# Designing a minibinder against inosose dehydratase

The binder covered a surface of bacterial inosose dehydratase built largely from loops, where prolines and exposed backbone lay among charged side chains. The binder itself was a helical protein of 87 residues.

Target sequence: MGKIQFGSEVYTWFMQGTGKGYDNKLDHMIKVASEAGFTGIEPMVLEISQSALGCSKYWLGPQIDPIKMKDTLQQYNMKLCGLALVCAWDGETEAPNEREAADFTINYLKHFPGAMLGTVTLPSGRTKDLQKRRLNVAKNINAVSQRAHDAGLVCSYHPNSPPASLVRTQEDYDVVLSSLDPKVTGWTPDVGHIIRGGMDVIATLNKWQHLVNHIHYKDFSGNGAEPWAQMGTGKLDFHKITEWLVARNYSGWIICEDEAHCAVDDPDGVTKQNGQWCKDNLHPIAGL

Starting binder: MTFKEVEKLLDKILDSEDKKTAKDARDIISIFFMSLGNIKAKDLEEFVDDLIDDAKKEGYSKKGVEIAKDILEEFVKAYYEKYGKNN

Here is the predicted structure of the unmutated complex.
């Protein structure tokens, strides 16, 4: 049986909007995730944070210093699951800002053995050069992953599903996932993004199971533009998904996050409720 | 115009709207600002059009989509007046 751990994604607090007081609060998010019963945290490296949002560089606050991050993690007995490196990735080559953020992320993660480098695509539009740009995403993700792999890191690609997302449908997955270099780039299914993209979750997991090295749990309501639900209240069968992982001896993180509008109102409370829900419903399945 | 200034404008405009319309407009605008730094200035108008067209295909409030469209077009216009299209 593989060893499964439960972690929290900081995107839950981003739903407050970047100007609503969680900038520079990664220490708070780690504290709350620990109180919720998670054993790890997954921050973003949000490249646009300073230039577009007027927030701290990469939205890391004081924890941009890896020594400060280590101290914060030790204080709350938490691990760094990885970093989610958020860029567009769809140009002919890495943009200068993407290369800078990738190089930062690789050097940062050298301080945290076992932490993953996750690459995440921002929405960048679907009407112009769709096939070329999808192939560019795979090429650029593989290039980042190769450099990270040469530095001893494990990498994983996380597709999205909101409007204007380049990689969200089954056709998009087929093009991009088949173009990943499996020696250096794994896949992070986000089960909420899969179902929002119109795909069957278990069938998609089965099809690409050889790439799965990380996973995000996000619940789905099915209600159009309010597609998200707090974990355990929506349409996803997390028991079945967790059993799917166990049956394949998955070892690694289950990362919980929430995009439901209740997370805009109370991300701390949502995180604590999700941690308790995982303890009650998923830990027994995961052998915890 | 900054994301914080857009948030203040949204608060004023959306105060009289129903909760779904307000949330839908904010969601679309948040997607734009998450992507803004990775879109070339000359491509911003096309990106707004792309985002709005995609949002119309999903179950977003028709009024929410229109509010978001109006705000984002004004933002891009102000951006061009300050910085030009070729940065």
């Amino acid at each position: 049986m593989g060893k499964i751990q439960f972690g929290s994604e900081v995107y839950t607090w981003f739903m407050q909007g970047t100007g609503k007081g969680y900038d520079n609060k990664l220490d708070h998010m780690i504290k709350v995730a620990s109180e919720a019963g998670f054993t790890g945290i997954e921050p973003m490296v949000l490249e646009i944070s300073q230039s577009a949002l007027g927030c701290s560089k990469y939205w890391l606050g004081p924890q941009i210093d890896p020594i400060k991050m280590k101290d914060t993690l030790q204080q709350y007995n938490m691990k760094l699951c990885g970093l989610a490196l958020v860029c567009a990735w769809d140009g002919e080559t890495e943009a200068p800002n993407e290369r800078e953020a990738a190089d930062f992320t690789i050097n940062y993660l050298k301080h945290f053995p076992g932490a993953m480098l996750g690459t995440v695509t921002l929405p960048s539009g679907r009407t112009k050069d769709l096939q070329k740009r999808r192939l560019n995403v795979a090429k650029n993700i593989n290039a980042v992953s190769q450099r990270a792999h040469d530095a001893g890191l494990v990498c994983s690609y996380h597709p999205n599903s909101p409007p204007a997302s380049l990689v969200r449908t089954q056709e998009d997955y087929d093009v991009v996932l088949s173009s990943l270099d499996p020696k250096v780039t794994g896949w992070t299914p986000d089960v909420g993004h899969i179902i929002r993209g119109g795909m069957d979750v278990i069938a998609t997991l089965n099809k690409w199971q050889h790439l799965v090295n990380h996973i995000h749990y996000k619940d789905f309501s099915g209600n159009g533009a309010e597609p998200w639900a707090q974990m355990g209240t929506g349409k996803l069968d997390f028991h079945k998904i967790t059993e799917w992982l166990v049956a394949r001896n998955y070892s690694g993180w289950i990362i919980c996050e929430d995009e439901a509008h209740c997370a805009v109102d109370d991300p701390d409370g949502v995180t604590k409720q999700n941690g308790q829900w995982c303890k009650d419903n998923l830990h027994p399945i995961a052998g915890l | 115009m900054t994301f914080k200034e857009v948030e203040k404008l949204l608060d004023k405009i959306l105060d009289s709207e129903d909760k779904k319309t307000a949330k839908d407009a904010r969601d679309i605008i948040s997607i734009f600002f998450m992507s803004l730094g990775n879109i070339k200035a000359k491509d911003l108008e096309e990106f707004v059009d792309d985002l709005i067209d995609d949002a119309k295909k999903e179950g977003y409030s028709k009024k929410g989509v229109e509010i978001a469209k109006d705000i984002l077009e004004e933002f891009v216009k102000a951006y061009y007046e300050k910085y030009g299209k070729n940065n």

All structures and outcomes here came from computational predictions assessed at the interface, not from measurements.

## Trial 1: p.Asp24Gln + p.Phe33Trp + p.Leu51Met

Binder Asp24 grazed target Ala225, Phe33 brushed target Ile48, Ala52 and Leu53, and Leu51 packed against target Pro163 and Ala164. With these replacements, binding was predicted to be poorer, and the starting design stayed.

Gln24 hydrogen-bonded to Ala225's backbone and Trp33 rested on Leu53, but Met51 only skimmed Ala164. The binder shifted, and packing lost elsewhere probably outweighed the gains.

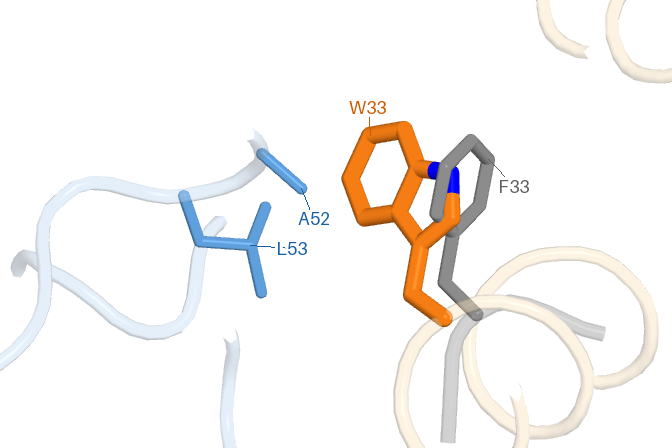
Binder p.Phe33Trp near target Ala52 and Leu53, with the old side chain gray, the new orange and the target blue. Each close-up shows one of several predicted models, with close polar atoms joined by dashes; only those that persist from model to model count as bonds in the text.

## Trial 2: p.Lys4Arg + p.Leu51Gln + p.Tyr60Phe

Binder Lys4 had no steady contact, Leu51 lay against target Pro163 and Ala164, and Tyr60 against target Pro163 and Ala225. The variant showed much poorer predicted binding and was dropped.

No reliable pose emerged. Polar glutamine may have suited the nonpolar patch badly, although its effect was not isolated.

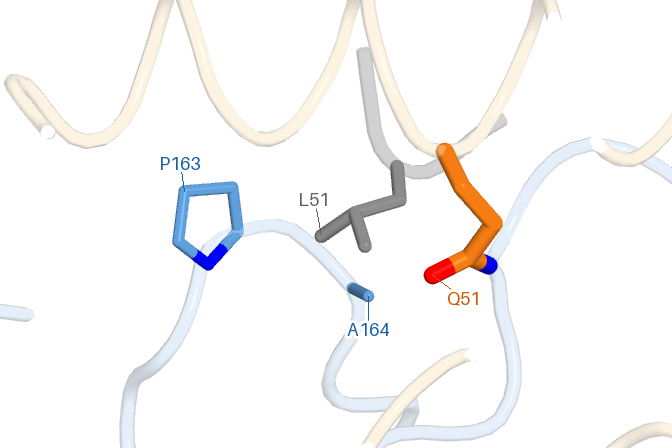
Binder p.Leu51Gln near target Pro163 and Ala164.

## Trial 3: p.Ile39Leu + p.Glu58Lys

Binder Ile39 touched target Ser124, while Glu58 packed against target Pro163 and formed salt bridges with Arg168 and Arg196. Set against the best design so far, the variant was a far weaker predicted binder and was discarded.

Its placement was uncertain, but lysine facing the arginines would plausibly turn attraction into repulsion.

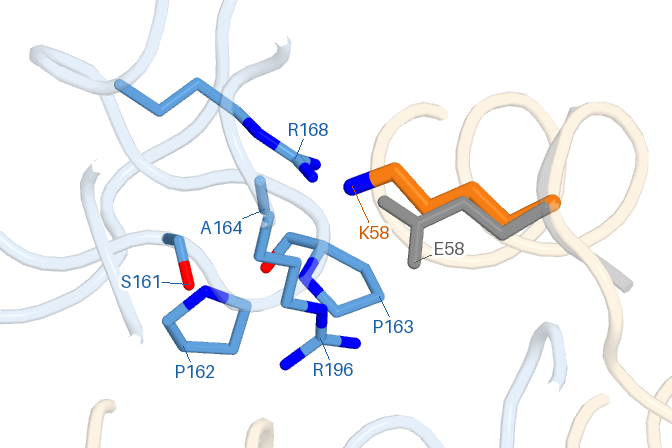
Binder p.Glu58Lys in an overlay with target Pro163, Arg168 and Arg196.

## Trial 4: p.Glu58Asp

This replacement shortened the binder's acidic partner for target Arg168 and Arg196. The variant was predicted to be a much worse binder than the best design so far and was not kept.

It had no dependable pose to explain why. Keeping the charge was apparently insufficient in this background.

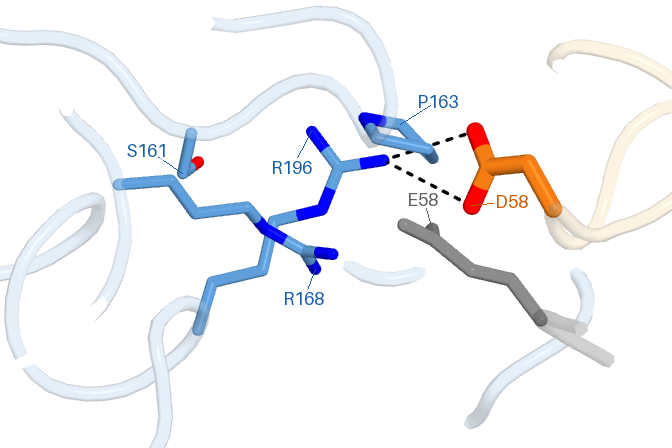
Binder p.Glu58Asp near target Pro163, Arg168 and Arg196.

## Trial 5: p.Glu46Phe + p.Phe47Ile + p.Asp54Tyr

In the binder's third helix, Glu46 grazed target Lys128, Phe47 covered target Pro123 and Ser124, and Asp54 touched target Pro163 and hydrogen-bonded to Ala164's backbone. The predicted outcome was a strongly destabilized complex, so the starting design remained.

No credible pose was found. Losing the aromatic ring or the compact hydrogen-bond acceptor could have contributed.

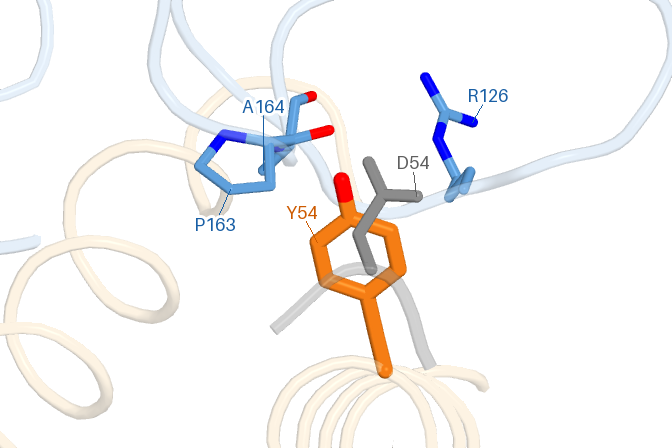
Binder p.Asp54Tyr near target Arg126, Pro163 and Ala164.

## Trial 6: p.Leu51Arg + p.Tyr60Trp

Binder Leu51 and Tyr60 shared target Pro163, also touching Ala164 and Ala225, respectively. With both replaced, binding was expected to be far poorer, and neither change was retained.

The binder could not be placed reliably. Added charge or bulk may have disrupted the packing around the proline.

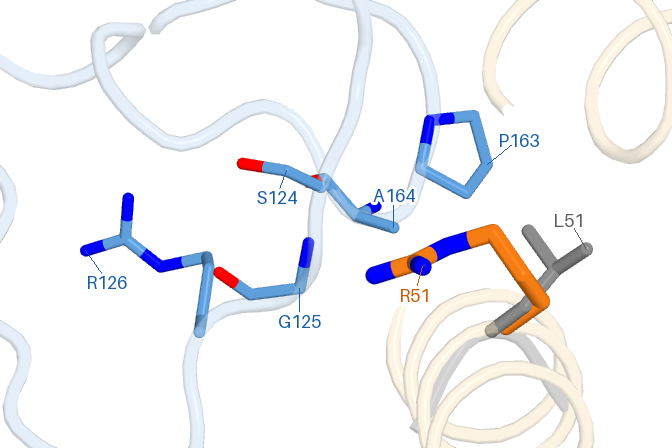
Binder p.Leu51Arg in an overlay with target Pro163 and Ala164.

## Trial 7: p.Asn38Phe

Asn38, in a binder loop, touched target Ala88 and Leu122 and hydrogen-bonded to Asn97. The variant showed much better predicted binding and became the best design so far.

Phe38 packed against target Glu47, Ile48, Cys87, Ala88, Asn97, Glu98 and Leu122, while the backbone of binder Gly37 took over hydrogen bonding to Asn97. The ring probably filled space that asparagine had left empty.

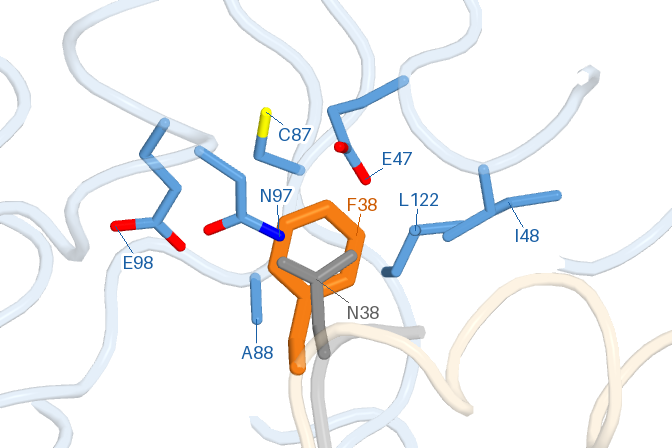
Binder p.Asn38Phe among target Glu47, Cys87, Ala88, Asn97 and Leu122.

## Trial 8: p.Lys20Leu + p.Ile31Phe + p.Glu46Gln

Binder Lys20 touched target Ala225 and hydrogen-bonded to its backbone, Ile31 nestled against target Pro123, Pro162 and Pro163, and Glu46 hydrogen-bonded to target Thr127. Against the best design so far, this variant was a much weaker predicted binder and was set aside.

Without a trustworthy pose, poor fit of phenylalanine among the prolines remained only one possible cause.

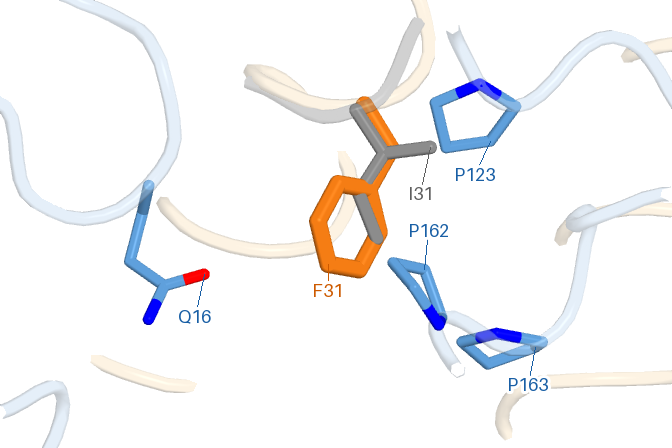
Binder p.Ile31Phe near target Pro123, Pro162 and Pro163.

## Trial 9: p.Ser30Asn + p.Phe38Leu + p.Asp50Ser

Binder Ser30 touched target Gly17, Phe38 occupied the pocket by target Leu122, and Asp50 hydrogen-bonded to target Arg126's backbone and to Thr127. The variant was modelled as a far worse binder and was not adopted.

Asn30 hydrogen-bonded to target Thr18, but Leu38 reached only Ile48, Ala88 and Leu122, and Ser50 kept only the Arg126 bond. Binder Gly37 also released Asn97. The smaller side chains probably left both sites undersupplied.

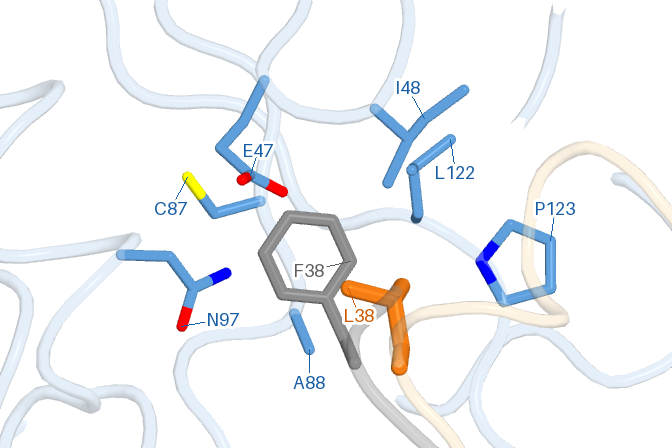
Binder p.Phe38Leu near target Ile48, Ala88 and Leu122.

## Trial 10: p.Phe3Gln + p.Glu58Asp

Binder Phe3, in the first helix, rested on target Thr18 and Leu53, and Glu58 paired with target Arg168 and Arg196. The predicted outcome was a more stable complex, and both replacements were carried forward.

Gln3 just brushed Thr18. Asp58 preserved the salt bridges and added a backbone-to-backbone hydrogen bond with target Ala225, while binder Lys20 paired with target Glu226. Since p.Glu58Asp alone had fared badly, its effect apparently depended on context, here Phe38 and Gln3.

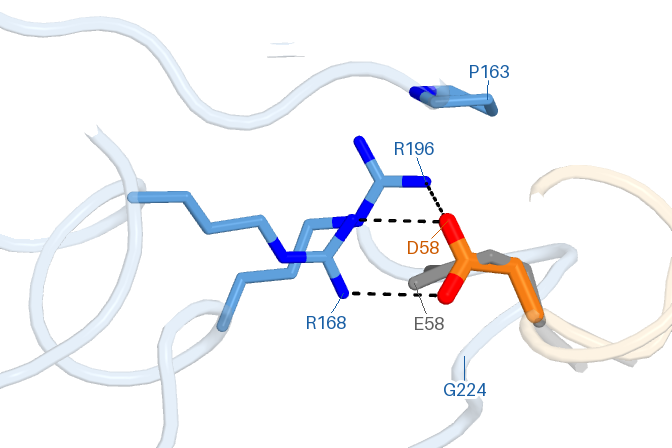
Binder p.Glu58Asp near target Arg168, Arg196 and Gly224.

## Trial 11: p.Asp11Glu + p.Ile31Val + p.Gly59Asp

Binder Asp11 formed a salt bridge with target Lys20, Ile31 met the target's proline cluster, and Gly59 grazed target Ala225. With these replacements, binding was likely to be much poorer, and they were dropped.

No convincing pose resulted. Valine may have fitted the prolines less well, or the loop may have needed glycine's flexibility.

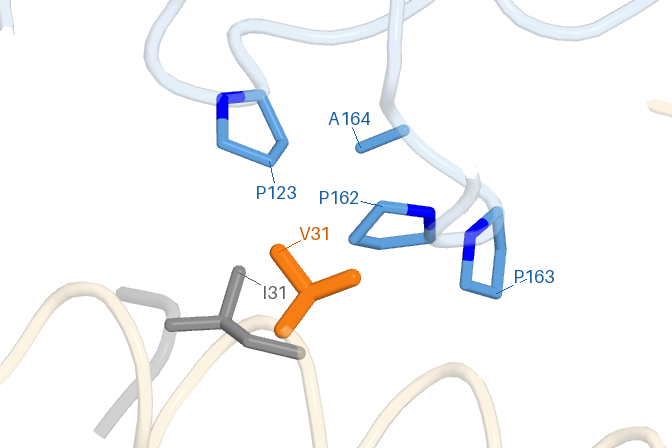
Binder p.Ile31Val near target Pro123, Pro162 and Pro163.

## Trial 12: p.Lys20Met + p.Asp50Met + p.Asp54Glu

Binder Lys20 paired with target Glu226, Asp50 hydrogen-bonded to target Arg126 and Thr127, and Asp54 to target Ala164's backbone. The variant showed far poorer predicted binding and was discarded.

Met20 packed against target Ala225 and His261, Met50 against Gly125 and Ala164, and Glu54 against Pro163. The original polar bonds disappeared, and packing apparently could not compensate.

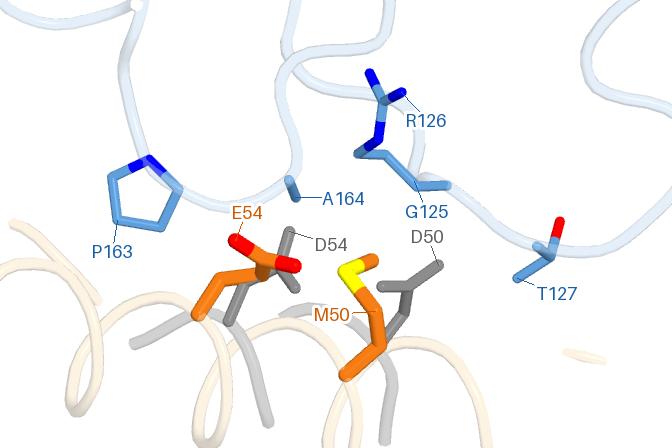
Binder p.Asp50Met + p.Asp54Glu near target Arg126, Thr127, Pro163 and Ala164.

## Trial 13: p.Lys23Arg + p.Asp24His + p.Glu46Ile

In the binder's second helix, Lys23 touched target His261 and Asp24 sat near the like-charged target Glu226. Binder Glu46 formed a salt bridge with target Lys128. Set against the best design so far, the variant was a stronger predicted binder and replaced it.

Arg23 took over the Glu226 salt bridge from binder Lys20 and hydrogen-bonded to His261. His24 hydrogen-bonded to Glu226, and Ile46 packed against target Thr127. Better charge matching probably helped, though no replacement was tested separately.

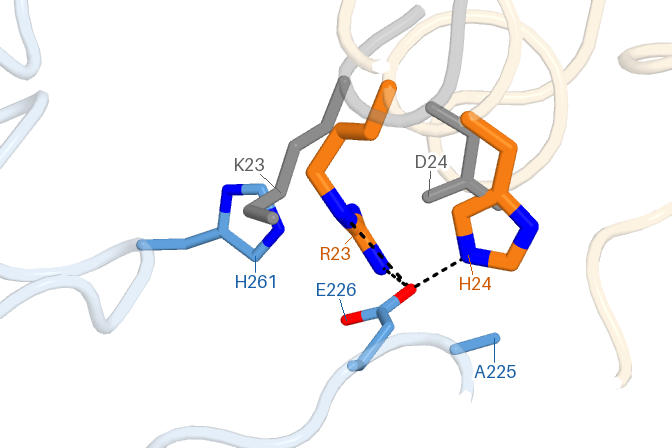
Binder p.Lys23Arg + p.Asp24His near target Ala225, Glu226 and His261.

## Trial 14: p.Phe38Met + p.Phe47Ala + p.Tyr60Glu

Binder Phe38 filled its pocket, Phe47 covered target Pro123 through Gly125 and Ala164, and Tyr60 touched target Pro163 and Ala225. The variant was predicted to be a far worse binder and was not kept.

The binder docked differently, with Met38 against target Tyr11, Met15 and Glu259, while Ala47 and Glu60 lacked steady contacts. The aromatic rings had probably anchored the earlier pose together.

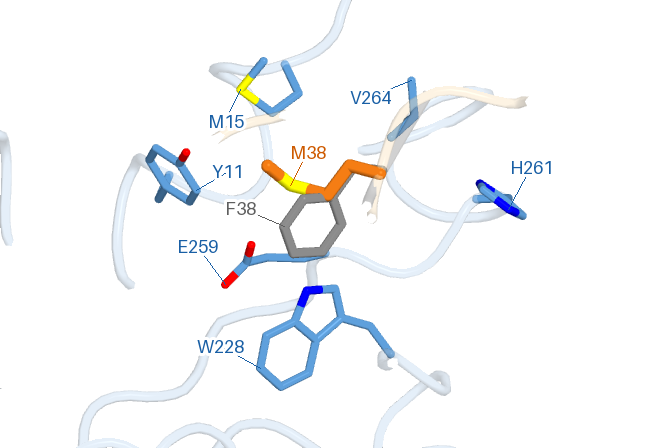
Binder p.Phe38Met in an overlay with target Tyr11, Met15 and Glu259.

## What the target wants from a binder

The overall best design came from trial 13, with far better predicted binding than the start and a confidently modelled interface. It carried p.Phe3Gln + p.Lys23Arg + p.Asp24His + p.Asn38Phe + p.Glu46Ile + p.Glu58Asp.

Final binder: MTQKEVEKLLDKILDSEDKKTARHARDIISIFFMSLGFIKAKDLEIFVDDLIDDAKKDGYSKKGVEIAKDILEEFVKAYYEKYGKNN

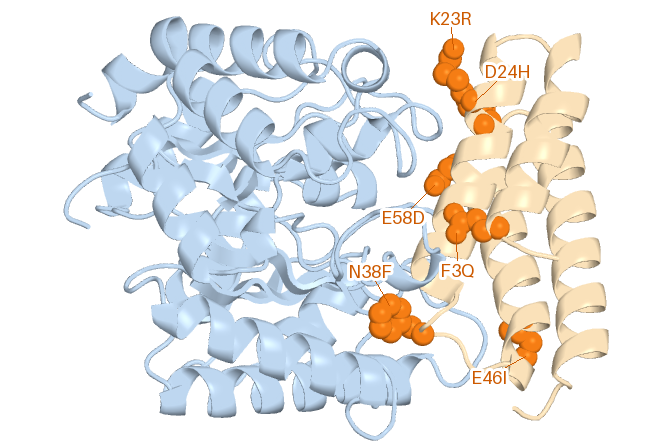
The final complex, with the target pale blue, the binder pale orange and side chains differing from the start as orange spheres.

The predictions most clearly favored phenylalanine at binder position 38, beside target Ala88 and Leu122. They also favored binder Ile31, Phe47, Leu51 and Tyr60 over the proline-bearing loops, and Asp50 and Asp54 as short acceptors for target backbone hydrogen bonds, although this evidence came from combined replacements. Binder position 58 suited an acid facing target Arg168 and Arg196, its preferred length depending on context. Positions 23 and 24 suited hydrogen-bond donors facing target Glu226.

The predictions argued against removing the aromatic anchors, resizing Ile31, putting polar groups at position 51, trading the aspartates' hydrogen bonds for packing, and placing positive charge opposite the target's arginines.